# Residue replacements in an antibody Fv against a head-to-tail stopper

The target was the head-to-tail stopper from Archangiaceae.

Target sequence: MSSIIAEDMRQTLYIAKSTGPDFRGTETYGPAGPAPCRCEPSGRMVRAADGRQVVAEFFILTTAKVTVDDIVWPPGEDHTKVGASRKPLKAAPIVDLETGQVDHYEVSL

Starting Fv, with heavy (HC) and light (LC) chains each numbered sequentially: VH: QVQLVQSGAEVKKPGASVKVSCKAFGYTFTDYTMHWVRQAPGQGLEWVGWINPEYGLKNYAQKFQGRVTMTRDTSISTAYMELSRLRSDDTAVYYCARNTFSGIGLDIWGQGTMVTVSS VL: DIQMTQSPSSVSASVGDRVTIACRASESVGNELNWYQQRPGKAPQLLIYAASNLASGVPSRFSGSGSGTDFTLTINSLQPEDFATYYCQQEYFAETTFGGGTKLEIK

Here is the predicted structure of the unmutated complex.
């Protein structure tokens, strides 16, 4: 399934999915995988998933499914390091009205 | 023990299609993105695209848009690349290759599948 | 469309020599550049990742440097098994691309 705006997504986002806490309660993640994206600096207030108002560092469009439970590396960040990742503040599907399918995701970091 | 095993060599006529398979062993197939890279005889490496095996997200090089289709069958840990409307300049070895755990680079490569398109 | 230019396209060298191979990107790729070694008749092998990190099992005579648009692979004290073709690859952009390759031949 190709996104209507996929050609605008020239950069690479890396995403790792949560695999739950280990025996010490530390959150663990699976392998990082690439996704096409457009990443722009932000400075806008967003309502985070927990209800807080936060100034987002980045606004990202991607064709990959992203949830607030994942970790994400913006383009150019060292995705060998969990400490360089960001948890999404907000992630929302954008539906193509013609097909009824998700076209892309909007992610605020 | 981690390895990728590809289907055998193919000889095709111009205008035909070819479907190359890549079976994964020794790791959780759905966790790692699979790339396809080709190499014409005596030439360099050319990226064709990748597929995320878990939910099928794909990214193709612009050169191959409209001619390549990448699919997978998670029940047998196998990725596929199909190239249609073959031309003589599609003659190449086609590799599957897996991303590293961190997503940096391609650390496990299949043995390659020679596809020959003869006029 | 990003272009990855390797130079030289080939180089002749003797065992024990120091060899430097360059890779230039037409746009900045940050540190998102990898190097691969391909011996004749074999699949490529990951050599250097993220500009300067040695992949597992790679001898310390290999090193990578650079950032942005200009990158270098250096082989110190060339060994017989190092005669191969070397490729750079950027992964910053969604359409990942390889350089044209540098063939290292015995003099």

All structures and binding effects were computed, and none was tested experimentally.

## HC Leu57 to Ile and HC Phe101 to Ala

In the starting design, the first template, HC Leu57 touched target Thr63 and Ala64. HC Phe101 lay against target Gly30 and Pro31 and formed a backbone hydrogen bond with Ala32. Replacing them with Ile and Ala sharply lowered predicted affinity, and the template was retained. No reliable bound pose emerged. Losing the ring's packing may have mattered, but the replacements were not separated.

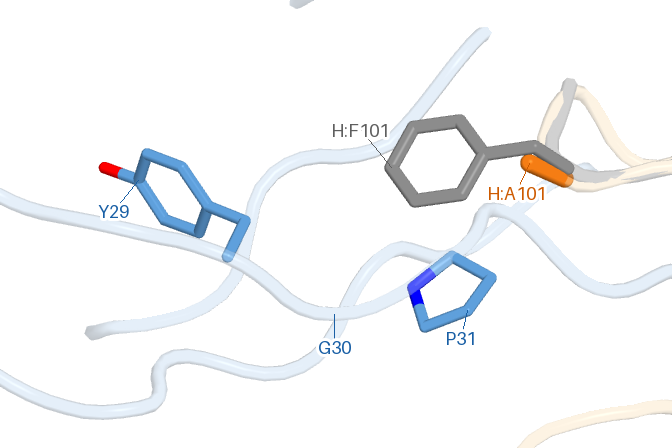
HC Phe101 to Ala, with the old side chain in gray, the new in orange, and target Tyr29, Gly30 and Pro31 in blue. Each close-up shows one of several predicted models, with close polar atoms joined by dashes; some don't hold up in repeat predictions, and the text doesn't count them.

## HC Leu57 to Asn and LC Tyr92 to Leu

Asn replaced HC Leu57, beside target Thr63 and Ala64. Leu replaced LC Tyr92, which contacted target Gln11, Pro75 and Gly76 and hydrogen-bonded to Gln11 and Thr12. Against the template, this candidate was predicted to lose heavily and was discarded. Its placement was uncertain; reduced nonpolar contact at either site could have been responsible.

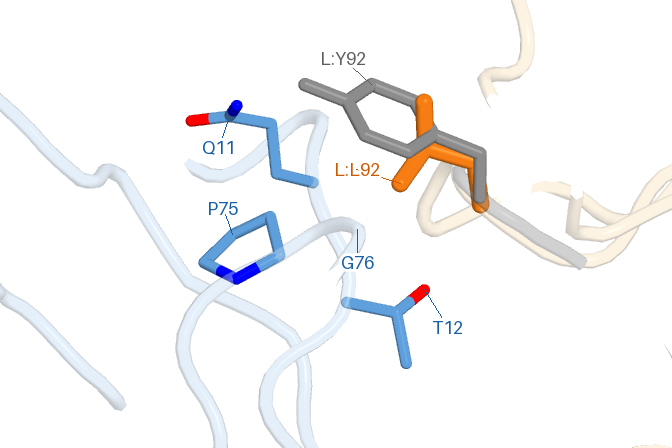
LC Tyr92 to Leu, overlaid on the template pose, with target Gln11, Thr12, Pro75 and Gly76.

## LC Glu27 to Arg and LC Ala94 to Tyr

LC Glu27 formed a salt bridge with target Arg10, while LC Ala94 touched target Pro36 and bonded through its backbone to Arg10 and Thr12. The candidate bearing Arg and Tyr was modeled as a far looser binder and was dropped. It had no dependable pose. Charge repulsion and crowding by the larger ring were both plausible causes.

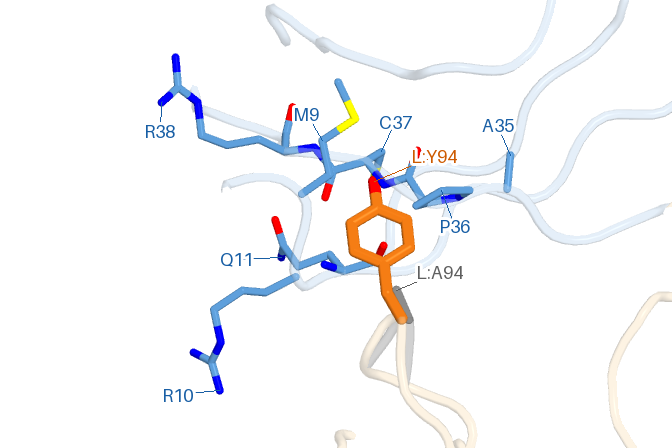
LC Ala94 to Tyr, overlaid on the template pose, with nearby target residues including Arg10 and Pro36.

## HC Thr33 to Phe and HC Leu57 to Ile

HC Thr33 rested on target Pro34, and HC Leu57 on target Thr63 and Ala64. Following replacement with Phe and Ile, the Fv was expected to bind much more weakly, and neither change was kept. New contacts could not be assigned. Phe may have been too bulky, or β-branched Ile the wrong shape.

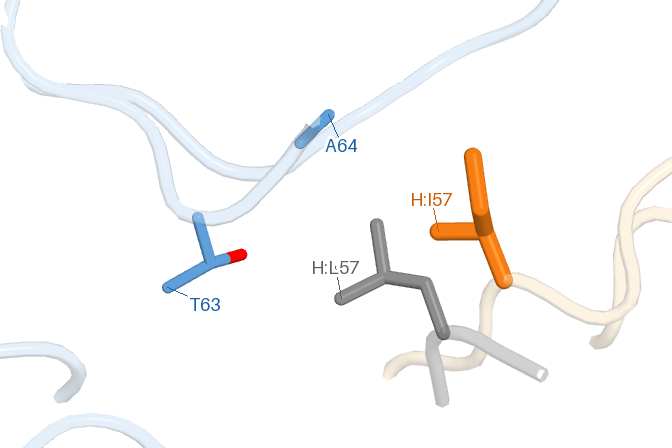
HC Leu57 to Ile, with target Thr63 and Ala64.

## HC Asp31 to Thr and LC Tyr49 to Phe

Thr replaced HC Asp31, which touched target Pro31, and Phe replaced the framework residue LC Tyr49, which touched target Thr80. The computed effect on binding was strongly detrimental, so the template stood. The complex could not be modeled reliably, and the original contacts did not explain so large a loss.

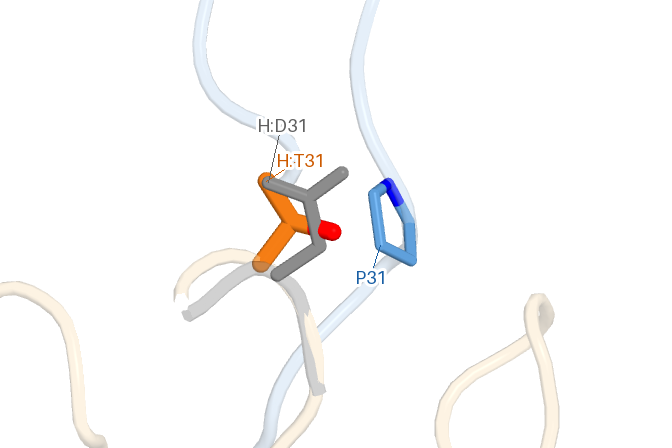
HC Asp31 to Thr, with target Pro31.

## LC Tyr92 to Glu

LC Tyr92, which lay in CDR-L3 against target Gln11, Pro75 and Gly76, was changed to Glu alone. This greatly reduced predicted affinity and was not adopted. Although no clear pose resulted, the single replacement showed that the position mattered, probably because a flexible carboxylate could not reproduce the ring's broad packing.

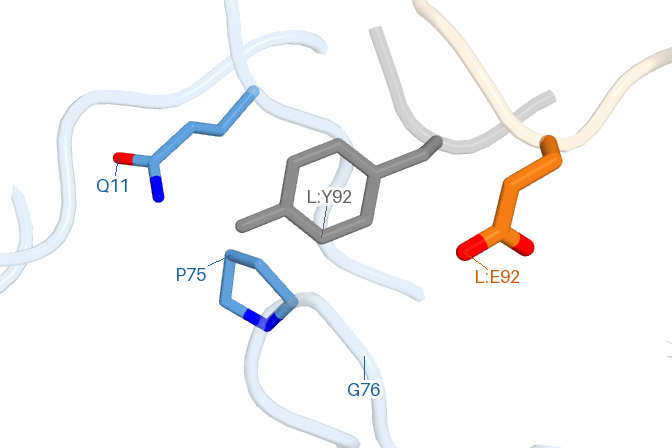
LC Tyr92 to Glu, with target Gln11, Pro75 and Gly76.

## HC Phe101 to Tyr

Tyr replaced HC Phe101, the CDR-H3 ring over target Gly30 and Pro31. Against the template, it roughly tied on predicted binding and was not carried forward. Tyr preserved the existing contacts and added a hydrogen bond to the backbone of target Tyr29. The cost of removing water from the hydroxyl may have offset that bond.

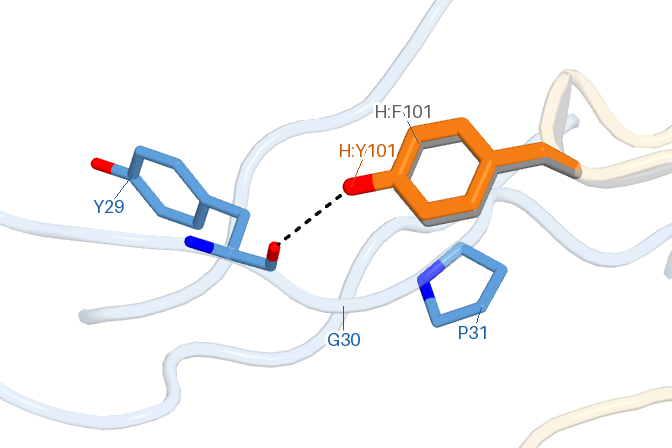
HC Phe101 to Tyr, with target Tyr29, Gly30 and Pro31.

## HC Phe101 to Tyr and HC Ser102 to Thr

The same Tyr replacement was paired with Thr at HC Ser102, which touched target Thr80 and bonded through its backbone to His79. The resulting binder was modeled as about as tight as the template, which remained in place. Tyr again reached target Tyr29, and Thr reproduced the Ser contacts, suggesting that its extra methyl group was tolerated but added little.

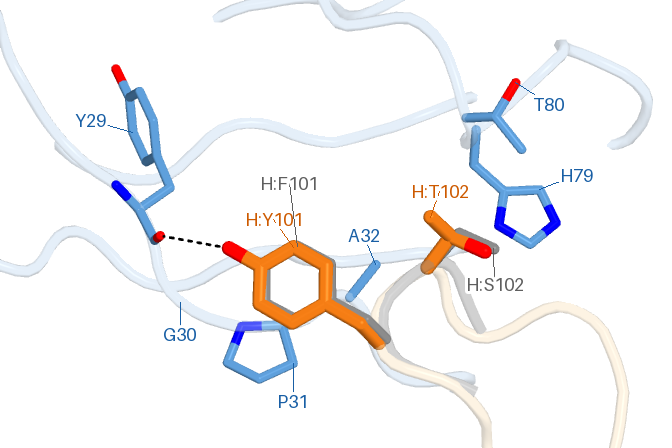
HC Phe101 to Tyr and HC Ser102 to Thr, with target Tyr29 through Ala32, His79 and Thr80.

## LC Phe93 to Asn

LC Phe93 leaned against target Arg10 and hydrogen-bonded through its backbone to Thr12. Following replacement with Asn, predicted binding was much weaker, and Phe was kept. The candidate could not be positioned with confidence. A small amide probably could not substitute for an aromatic face against the long arginine side chain.

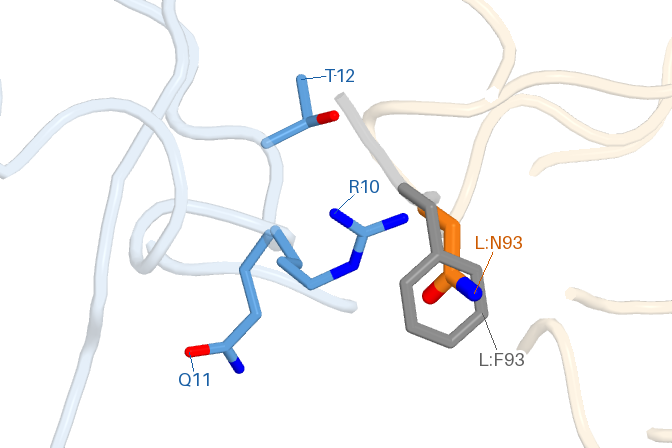
LC Phe93 to Asn, with target Arg10, Gln11 and Thr12.

## HC Tyr32 to Trp and LC Tyr92 to Arg

Trp replaced HC Tyr32, next to target Pro31, and Arg replaced LC Tyr92, next to target Gln11, Pro75 and Gly76. The predicted effect was highly unfavorable, and the candidate, which lacked a trustworthy pose, was rejected. This fitted a need for the ring at LC position 92, although the bulkier Trp could also have contributed.

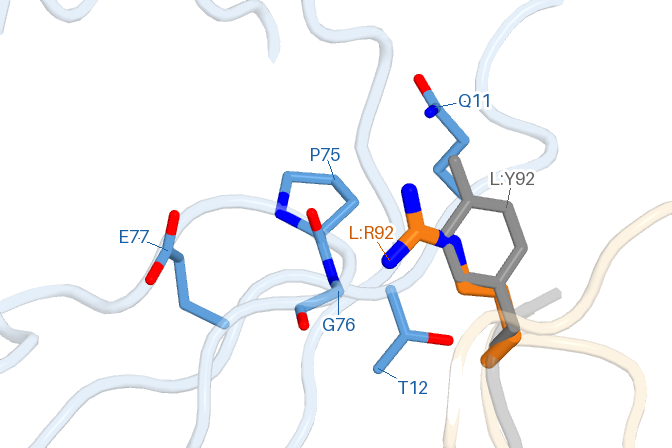
LC Tyr92 to Arg, overlaid on the template pose, with target Gln11, Thr12 and Pro75 through Glu77.

## LC Tyr92 to Asp

Asp alone replaced LC Tyr92, removing the side chain that spanned target Gln11, Pro75 and Gly76. The change lowered computed affinity steeply and was set aside. No binding mode was established, but the agreement with Glu, Leu and Arg pointed to lost tyrosine contacts more than to any particular charge.

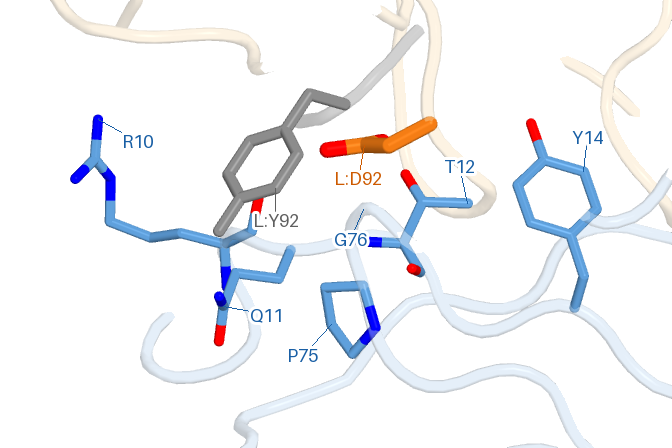
LC Tyr92 to Asp, overlaid on the template pose, with target residues including Gln11, Thr12, Pro75 and Gly76.

## HC Phe101 to Tyr and LC Gly30 to Ser

Tyr replaced HC Phe101, over target Gly30 and Pro31, and Ser replaced LC Gly30, which had no persistent target contact. Against the template, the pair was predicted to win on binding, and this candidate became the new template.

HC Tyr101 hydrogen-bonded to the backbone of target Tyr29, and LC Ser30 to that of target Gly76. Elsewhere, HC Tyr55 gained contact with target Lys17, while LC Tyr92 lost its packing against target Gln11. Because Tyr alone had been neutral, the gain probably depended on Ser, whose short hydroxyl side chain suited the nearby backbone. Cooperation between the two remained possible.

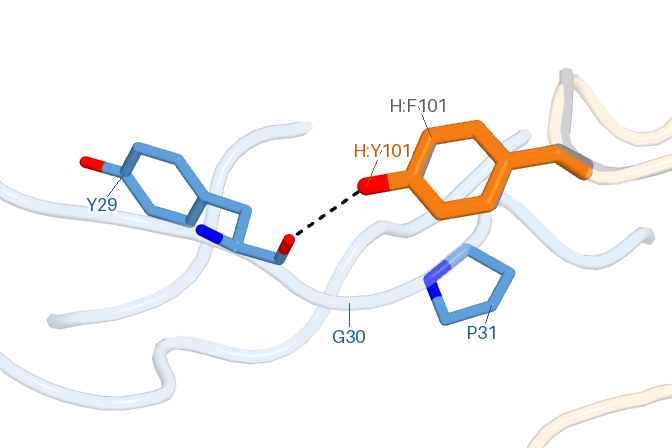
HC Phe101 to Tyr, with target Tyr29, Gly30 and Pro31.

## HC Asp31 to Trp and HC Thr100 to Leu

HC Asp31 contacted target Pro31, whereas HC Thr100 only grazed target Ala32. With Trp and Leu in their places, the candidate was modeled as a far looser binder than the template and was abandoned. Its pose was unresolved; either larger side chain might have crowded the interface or distorted the HC loops.

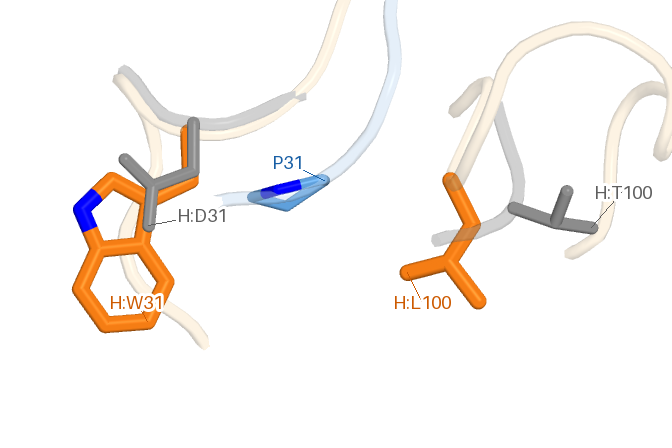
HC Asp31 to Trp and HC Thr100 to Leu, overlaid on the template pose, with target Pro31.

## LC Glu91 to Gln

LC Glu91, in CDR-L3, hydrogen-bonded to target Tyr14. Following its replacement with Gln, the Fv was predicted to bind more strongly and became the template. Gln kept the bond to target Tyr14, so the contacts did not explain the gain. A neutral amide may have been less costly to shield from water than a carboxylate with no salt bridge to the target.

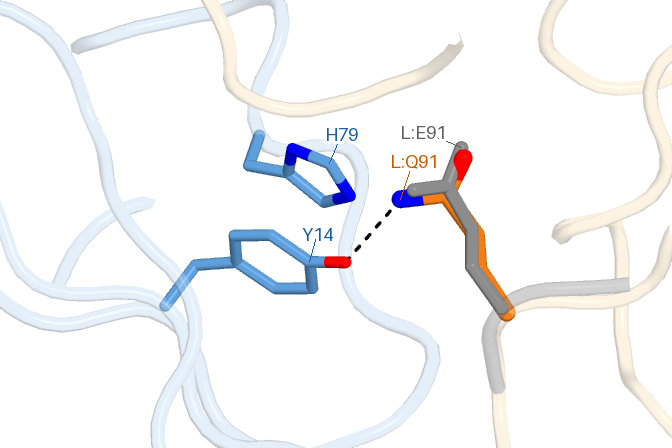
LC Glu91 to Gln, with target Tyr14 and His79.

## HC Leu57 to Thr and LC Gln91 to Met

Thr replaced HC Leu57, against target Thr63 and Ala64, and Met replaced LC Gln91, the partner of target Tyr14. The modeled effect on binding was severely detrimental, and the template was unchanged. No firm pose was obtained. Met lacked the amide for hydrogen bonding and Thr offered less nonpolar surface, so either could have caused the loss.

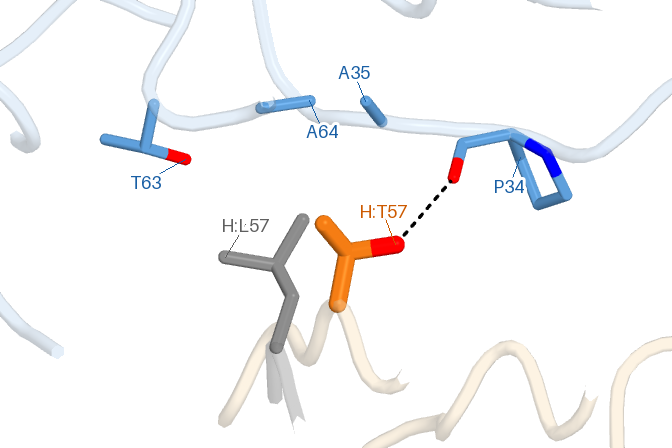
HC Leu57 to Thr, with target Pro34, Ala35, Thr63 and Ala64.

## HC Leu57 to Met and LC Tyr49 to Asp

Met replaced HC Leu57, again at target Thr63 and Ala64, and Asp replaced LC Tyr49, at target Thr80. Against the template, the candidate lost by a wide margin in predicted binding and was not retained. Its contacts were indeterminate. Exchanging a ring for a short, charged group was the more drastic change, but Met could not be excluded as a cause.

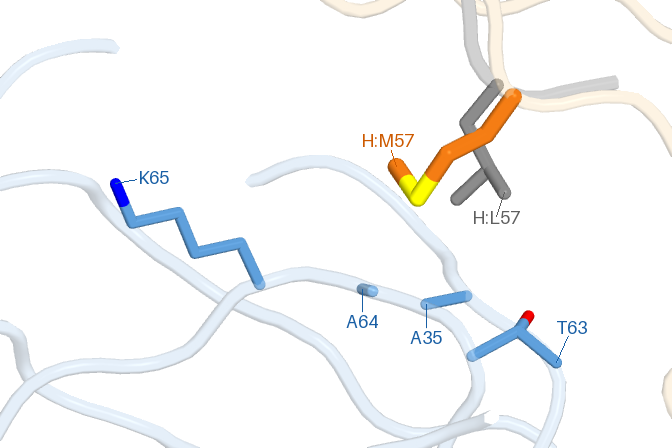
HC Leu57 to Met, with target Ala35, Thr63, Ala64 and Lys65.

## HC Ile104 to Ser and LC Asn31 to Lys

HC Ile104, in CDR-H3, lay against target His79, while LC Asn31 made no consistent target contact. The candidate carrying Ser and Lys was predicted to be a tighter binder and became the template.

HC Ser104 hydrogen-bonded to target His79, and LC Glu32 gained contact with the same histidine. LC Lys31 found no stable partner on the target. A small polar residue may have suited the imidazole better than Ile did, although an indirect or electrostatic contribution from Lys was not ruled out.

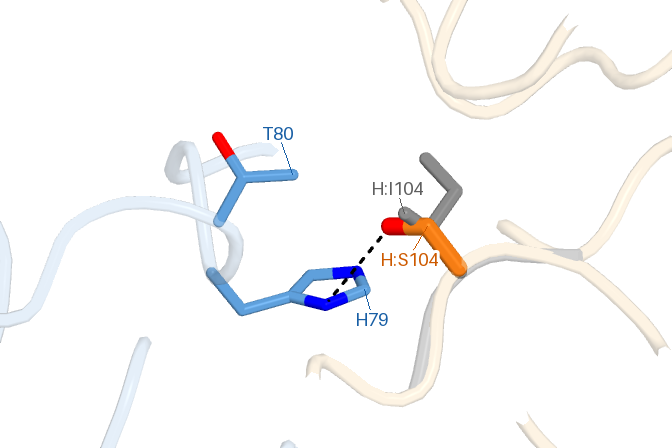
HC Ile104 to Ser, with target His79 and Thr80.

## HC Trp50 to Asp

HC Trp50, in CDR-H2, covered target Pro34, Ala35 and Pro36. Following replacement with Asp, the Fv was expected to bind far more weakly, and Trp was retained. No convincing complex was modeled. A small, charged side chain was probably a poor match for this nonpolar stretch.

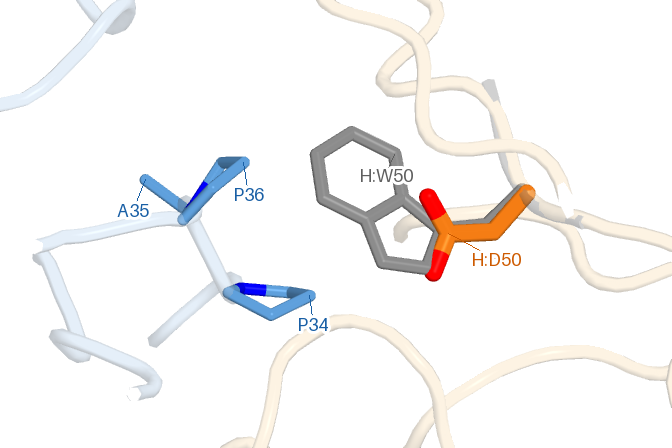
HC Trp50 to Asp, overlaid on the template pose, with target Pro34, Ala35 and Pro36.

## Final design and interface preferences

The best design carried HC Phe101 to Tyr, HC Ile104 to Ser, LC Gly30 to Ser, LC Asn31 to Lys and LC Glu91 to Gln. Its complex was modeled with confidence, and its predicted binding was far better than that of the starting Fv.

Final sequence: VH: QVQLVQSGAEVKKPGASVKVSCKAFGYTFTDYTMHWVRQAPGQGLEWVGWINPEYGLKNYAQKFQGRVTMTRDTSISTAYMELSRLRSDDTAVYYCARNTYSGSGLDIWGQGTMVTVSS VL: DIQMTQSPSSVSASVGDRVTIACRASESVSKELNWYQQRPGKAPQLLIYAASNLASGVPSRFSGSGSGTDFTLTINSLQPEDFATYYCQQQYFAETTFGGGTKLEIK

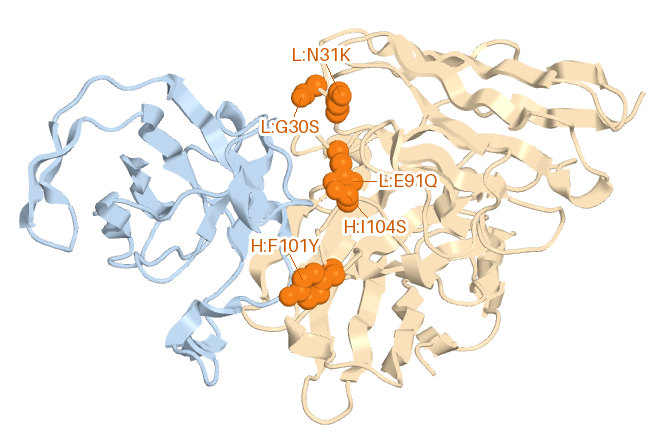
The final complex, with the target in pale blue, the binder in pale orange and side chains differing from the start as orange spheres.

The predictions favored aromatic side chains at the main packing sites. Single replacements supported HC Trp50 over target Pro34 through Pro36, LC Tyr92 against target Gln11, Pro75 and Gly76, and LC Phe93 against target Arg10. Either Phe or Tyr served at HC position 101, over target Gly30 and Pro31. Backbone hydrogen bonds tied that residue to target Ala32, and LC positions 92 to 94 to target Arg10 and Thr12.

Around these rings, the predictions favored neutral hydrogen-bonding groups: LC Gln91 at target Tyr14, LC Ser30 at the backbone of target Gly76, and HC Ser104 at target His79, the last tested only together with LC Lys31.

They disfavored trading the rings for charged or small polar side chains. Less certainly, because the evidence came from paired replacements, they favored keeping HC Leu57, LC Tyr49 and the salt bridge from LC Glu27 to target Arg10, and avoiding added bulk at HC positions 31 to 33, HC position 100 and LC position 94.